The binder, an antibody Fv, covered a surface of helices and loops on a bAvd-like domain-containing protein from the unclassified Parcubacteria group. This surface was rich in arginine and lysine, interspersed with nonpolar side chains.

Target sequence: MLDYADLVIFQKTYDLTLRMYPVISRFPKNQRYVLGQRIENILVSMILDIVEINKERGRDRSIKMKVLSDNLDDLKVLVRLAKDLRFISIKKYAIFIEKISEIGKLLGGWQKTLI

Starting design: VH: QVQLVESGPGLVQPSQSLSITCTVSGFSLTDHRVHWVRQSPGKGLEWLGVIFISGEADYNAAFISRLSITKDNSKSQVFFKMNSLQPNDTAVYYCDRDDDEDDVMDYWGQGTLVTVSA VL: DVLMTQSPLSLPVSLGDQASISCRSSQTPLYTFPSNFIEWYLQKPGQSPKLLIYKASNRAYGVPDRFSGSGSGTDFTLKISRVEAEDLGVYYCFQSFDGSNTFGGGTKLEIK

This is the structural model for those sequences.
Amino acid sequence: MLDYADLVIFQKTYDLTLRMYPVISRFPKNQRYVLGQRIENILVSMILDIVEINKERGRDRSIKMKVLSDNLDDLKVLVRLAKDLRFISIKKYAIFIEKISEIGKLLGGWQKTLI
Amino acid sequence: QVQLVESGPGLVQPSQSLSITCTVSGFSLTDHRVHWVRQSPGKGLEWLGVIFISGEADYNAAFISRLSITKDNSKSQVFFKMNSLQPNDTAVYYCDRDDDEDDVMDYWGQGTLVTVSA
Amino acid sequence: DVLMTQSPLSLPVSLGDQASISCRSSQTPLYTFPSNFIEWYLQKPGQSPKLLIYKASNRAYGVPDRFSGSGSGTDFTLKISRVEAEDLGVYYCFQSFDGSNTFGGGTKLEIK
């Protein structure tokens, strides 16, 4: 059994979380309690989902993968909203979306290993 | 070349308002936050507030009741206004660029001395 | 609010000496993982402060490698391996944890 720490999707999701937390802390103070907190919660949930998917088999694993996919979609929307509201620069937005898309490709590949 | 230049009144009477204009060049206010910091003999360096790319501002809690920071992106100017000045508000006032990549105050203006007469 | 305490207040040195300046925060930062939002600035006489170190340990562009920053949690240190005349002035630490932004009181590096 591979440890979750050896999974590329875990490493990329963990790295994204490390890079986004400081940026969110720099949102306007009033925005951290709604948008910032929501993004942080999704990032943490995705990390934990990957850990659980690595332990699960069958239907439970497939359900957890759907949850992770939904969280990735939500994250894309909220990061775009942060850019449109000018809480992050266009440059930071491009970096984060590239990393999110990479995680999405890894999840897609992981899903295909289910039969 | 990144530059920030503060322009203020020099001398202010007690209880009056202070207005300082920070004119920036070499970067866009649509890409960078700008901070305000002052330096006084009695209190050293004090962070006062920041204006975000969005135009929203956050303030040091000790100043929030009397401080307003605004900007005009098209003029490349940030405006600092502080009400009810007293002699202990005598300080050099700085505007500072926040580097977007590293989130630090990497360029400081030369500062403008504001003296509040006793 | 987070209080930043620097020590010593004054640090007399001879040129070529090693210097060490301490900065301690009154609280553990909420966002200590994995980043330490501690900066060090040098203010030479008649000048604005200039960034030396950011995120506790990264040298700003153009800063000589004789400057190094370290620390975590509540305790942070700036070291100068061989003091040169251009290094004299007042050093300030600064924290920006969760939008609570405060400077230390300063440490004057001066010749004995």

Structures and affinity changes were computed rather than measured, reflecting how a prediction model rated each variant's interface. Each round mutated the best design so far, the template, and was compared with it. Binder residues are labelled heavy or light, and numbering is sequential along each chain.

## Round 1: heavy Glu56 and light Tyr31

Mutating heavy Glu56 to Arg and light Tyr31 to Phe decreased predicted affinity. Glu56, in CDR-H2, had rested against target Pro28, while Tyr31, in CDR-L1, had contacted target Tyr21 and Ser25 and hydrogen-bonded to target Glu40. The variant could not be placed reliably. Either added positive charge near a basic surface or loss of the tyrosine hydroxyl may have been responsible.

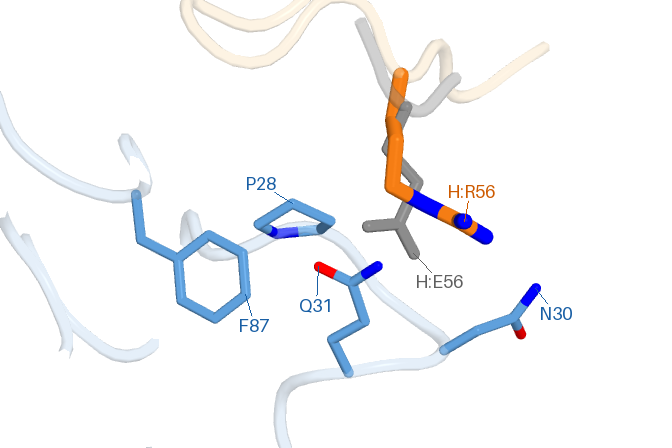
Heavy Glu56 to Arg near target Pro28, Gln31 and Phe87, with the old side chain gray, the new one orange and target residues blue. In every panel, a dashed line is a polar contact in that particular model; the text goes by what most predictions agree on, which may be fewer bonds.

## Round 2: light Asp98

Light Asp98 to Lys left predicted affinity about the same. The CDR-L3 aspartate had only grazed target Arg32, whereas the lysine made a backbone hydrogen bond to it, which requires no particular charge. Small contact changes elsewhere brought no net benefit, and the template was kept.

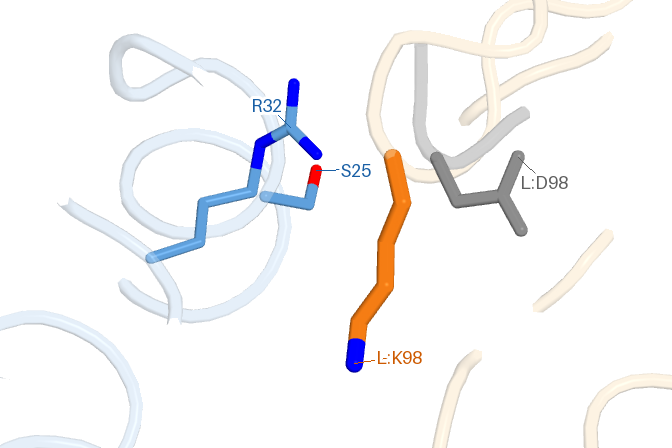
Light Asp98 to Lys with target Ser25 and Arg32.

## Round 3: heavy Glu56

The heavy Glu56 to Val variant scored below the template. Its binding mode was uncertain, so a replacement for the glutamate's contact with target Pro28 could not be confirmed. Both variants lacking Glu56 had now fared worse, suggesting that an acid suited this basic neighbourhood.

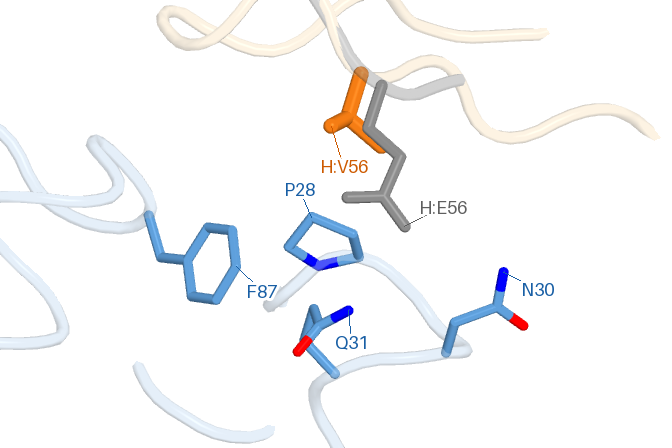
Heavy Glu56 to Val beside target Pro28, Gln31 and Phe87.

## Round 4: heavy Phe52

With heavy Phe52 changed to Leu, predicted affinity was lower. The CDR-H2 ring had lain against target Arg26, Phe27 and Pro28, and no dependable complex emerged without it. Leucine is also hydrophobic but probably could not reproduce that broad, flat contact.

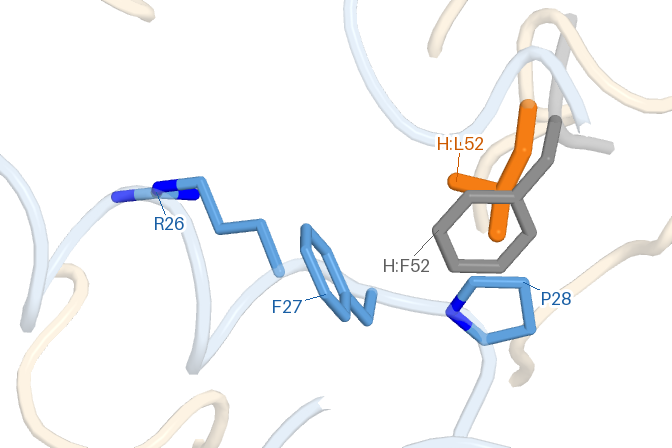
Heavy Phe52 to Leu with target Arg26, Phe27 and Pro28.

## Round 5: heavy Asp103

Heavy Asp103 to Asn decreased predicted affinity. In CDR-H3, the aspartate had touched target Arg26 and formed a salt bridge with target Lys92. Asparagine kept the shape without the charge, but the variant's position was too uncertain to establish a cause.

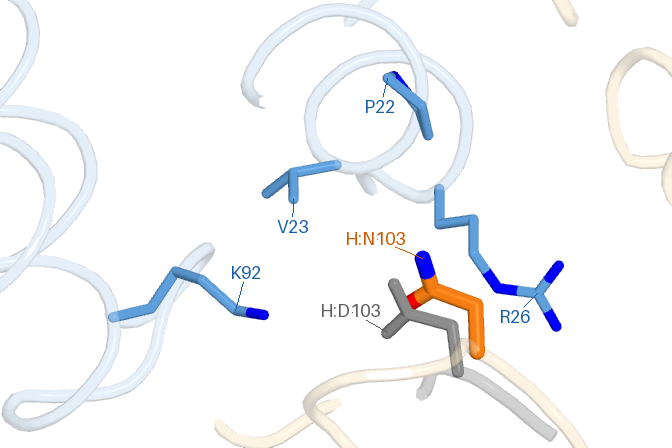
Heavy Asp103 to Asn near target Val23, Arg26 and Lys92.

## Round 6: light Phe37 and Ser96

Light Phe37 to Leu, combined with light Ser96 to Glu, scored level with the template and was not retained. Phe37, in CDR-L1, had covered target Pro22 and Arg26, but leucine made no consistent contact. In CDR-L3, the serine's hydrogen bond to target Arg26 gave way to a marginal glutamate contact. Heavy Asp103 gained a salt bridge with that arginine, possibly compensating, although heavy Asp100 lost its bridge to target Lys92.

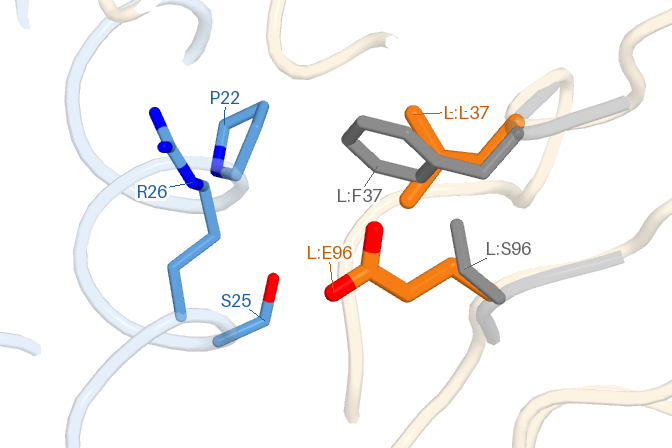
Light Phe37 to Leu and Ser96 to Glu around target Pro22, Ser25 and Arg26.

## Round 7: heavy Asp100 and Glu101

Predicted affinity decreased when heavy Asp100 became Ser and heavy Glu101 became Gln. These CDR-H3 acids had formed salt bridges with target Lys92 and Lys91, respectively, and Asp100 had also hydrogen-bonded to target Ser89. The neutral pair gave no reliable binding mode. Lost charge complementarity was a likely cause, though the two contributions were not separated.

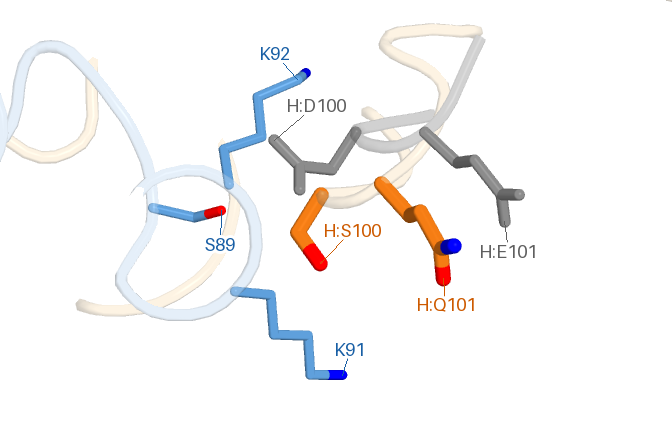
Heavy Asp100 to Ser and Glu101 to Gln with target Ser89, Lys91 and Lys92.

## Round 8: heavy Asp58

Heavy Asp58 to Gly scored below the template. The CDR-H2 aspartate had sat against target Pro28 and Lys29 and hydrogen-bonded to the latter's backbone. Glycine has no side chain to do either, which may explain why the variant was not confidently positioned.

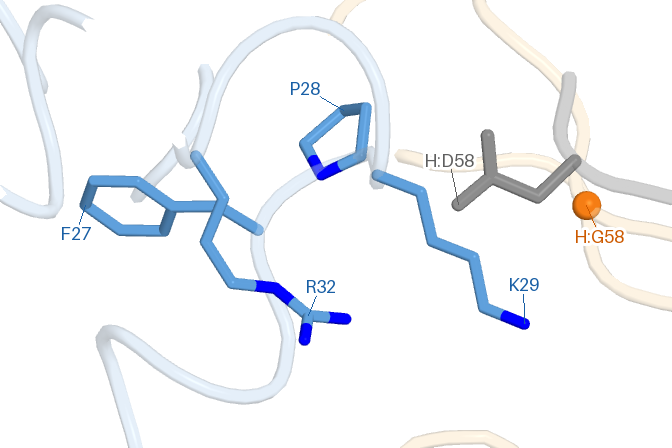
Heavy Asp58 to Gly beside target Pro28, Lys29 and Arg32.

## Round 9: heavy Asp103 and light Pro34

Together, heavy Asp103 to Ile and light Pro34 to Val left predicted affinity essentially unchanged, and the template stayed. Isoleucine merely brushed target Arg26 and lacked the salt bridge to target Lys92. Neither residue at light position 34, in CDR-L1, touched the target consistently. The bridge was therefore dispensable in this combination, and lost charge alone did not readily explain round 5.

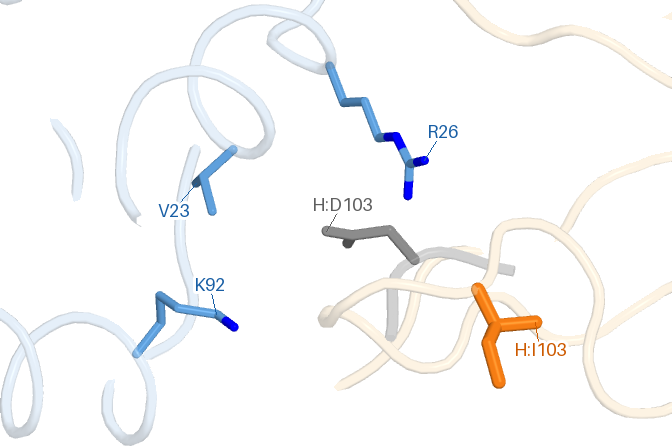
Heavy Asp103 to Ile near target Val23, Arg26 and Lys92.

## Round 10: heavy Phe52

Replacing heavy Phe52 with Met lowered predicted affinity. No well-defined interface replaced the ring's contacts with target Arg26, Phe27 and Pro28. Flexible methionine and branched leucine had both fallen short, pointing to a preference for an aromatic ring.

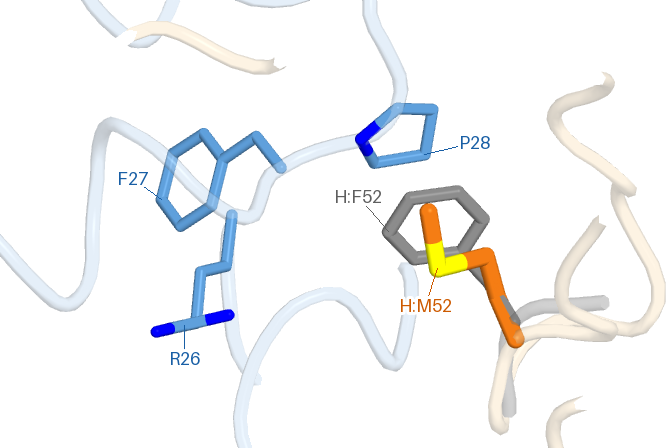
Heavy Phe52 to Met with target Arg26, Phe27 and Pro28.

## Round 11: heavy Asp58

For heavy Asp58 to Tyr, predicted affinity was lower. The model could not settle on a complex, leaving the former contacts with target Pro28 and Lys29 unconfirmed. Since both removing and enlarging the side chain were unfavourable, the site appeared to prefer a compact hydrogen-bond acceptor.

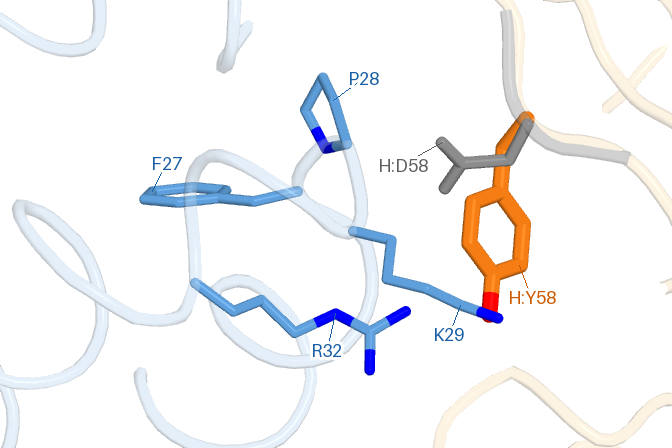
Heavy Asp58 to Tyr, laid onto the template's pose, near target Pro28, Lys29 and Arg32.

## Round 12: heavy Ile53

Heavy Ile53 to Ala increased predicted affinity, and this variant became the template. Alanine kept the CDR-H2 contact with target Arg86, which heavy Thr30 now also reached. Heavy Ser54 lost contact with that arginine, heavy Phe52 with target Arg26, and heavy Asp100 its salt bridge to target Lys92. Despite these losses, the smaller side chain may have let the heavy loops fit better around target Arg86.

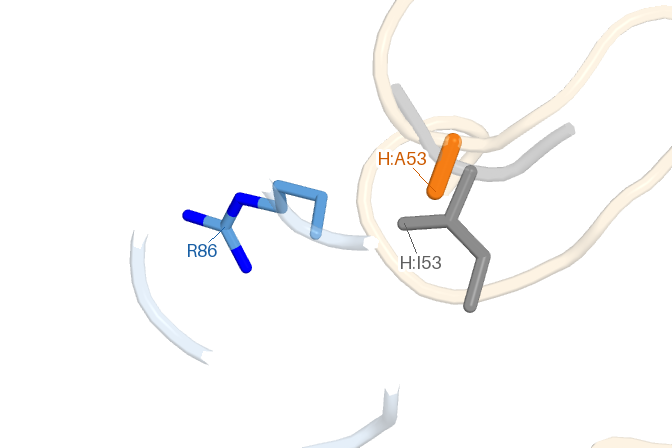
Heavy Ile53 to Ala with target Arg86.

## Round 13: heavy Ala53 and light Ser35

Heavy Ala53 to Trp with light Ser35 to Ile scored far below the template. Alanine had met target Arg86, and the CDR-L1 serine had lightly touched target Pro22. The variant had no trustworthy placement. Crowding by tryptophan would agree with round 12, but the isoleucine could also have contributed.

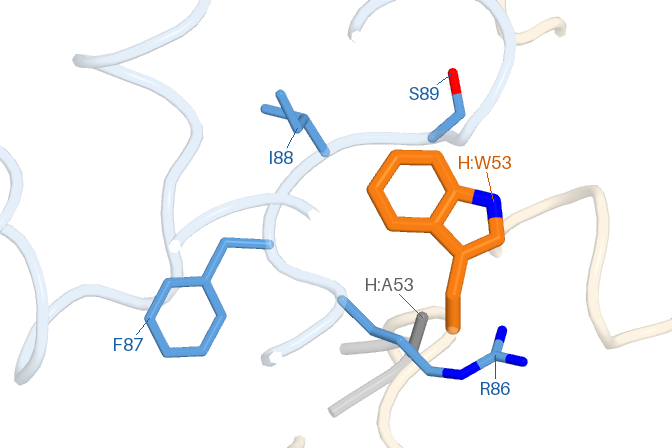
Heavy Ala53 to Trp near target Arg86, Phe87 and Ser89.

## Round 14: light Asp98

Light Asp98 to Lys, now on the heavy Ala53 template, increased predicted affinity and was carried forward. Here the aspartate had formed a salt bridge with target Arg32, while lysine made no lasting contact, so the local change did not explain the gain. Light Asn36 gained contact with target Pro22, and light Phe37 with target Ser25. Both contacts had also appeared in round 2 without benefit, suggesting that the effect depended on the template.

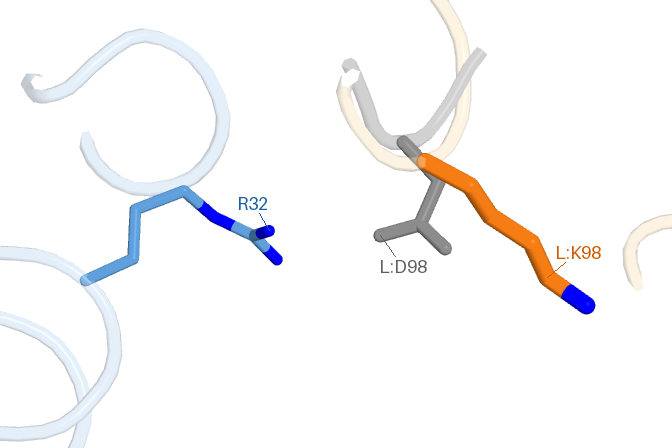
Light Asp98 to Lys with target Arg32.

## Round 15: light Phe33 and Asn36

Predicted affinity was higher with light Phe33 to Leu and light Asn36 to Asp, and both CDR-L1 mutations were kept. Leucine retained the ring's contact with target Leu18 but not Pro22. Aspartate preserved the asparagine's contact with target Pro22 and backbone hydrogen bond to target Arg26, and added a salt bridge with target Arg19. Heavy Asp31 also gained a bridge to target Arg86, while light Lys55 came near the like-charged target Arg19. The new charge pairs plausibly helped, but neither mutation was tested alone.

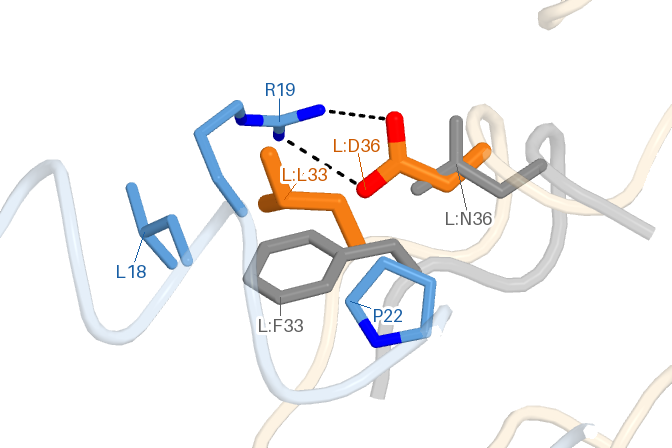
Light Phe33 to Leu and Asn36 to Asp with target Leu18, Arg19 and Pro22.

## The final design

The best design combined heavy Ile53 to Ala with light Phe33 to Leu, Asn36 to Asp and Asp98 to Lys. Its predicted affinity was far higher than the starting design's, and its interface was modelled with moderate confidence.

Final sequence: VH: QVQLVESGPGLVQPSQSLSITCTVSGFSLTDHRVHWVRQSPGKGLEWLGVIFASGEADYNAAFISRLSITKDNSKSQVFFKMNSLQPNDTAVYYCDRDDDEDDVMDYWGQGTLVTVSA VL: DVLMTQSPLSLPVSLGDQASISCRSSQTPLYTLPSDFIEWYLQKPGQSPKLLIYKASNRAYGVPDRFSGSGSGTDFTLKISRVEAEDLGVYYCFQSFKGSNTFGGGTKLEIK

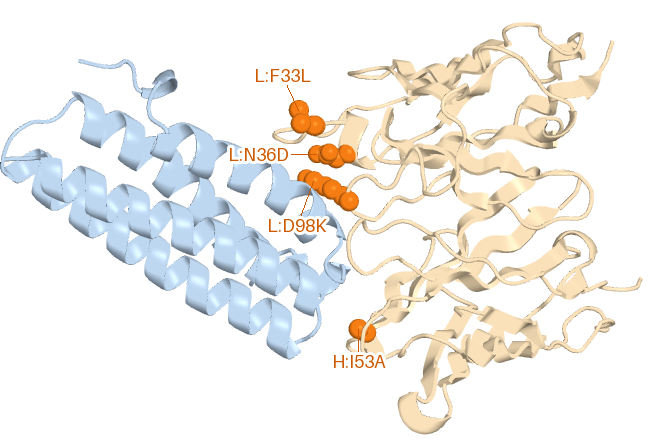
The final complex, with the target pale blue, the binder pale orange and mutated side chains as orange spheres.

## What the target wanted

The predictions favoured an aromatic ring at heavy position 52 against target Phe27 and Pro28, with acids at heavy positions 56 and 58 along target Pro28 and Lys29. They also favoured a small side chain at heavy position 53 beside target Arg86, and the acidic heavy pair at 100 and 101 facing target Lys91 and Lys92.

In the light chain, the preferred combination placed Leu33 on target Leu18 and Asp36 beside target Arg19. Lys98 helped only on the heavy Ala53 template. Light Phe37, light Ser96 and heavy Asp103 surrounded target Arg26 but tolerated certain paired mutations.

The changes to avoid, by these predictions, were nonaromatic replacements for heavy Phe52, removal of the heavy acids at 56 or 58, neutralising heavy Asp100 and Glu101 together, asparagine at heavy position 103, and probably bulk at heavy position 53.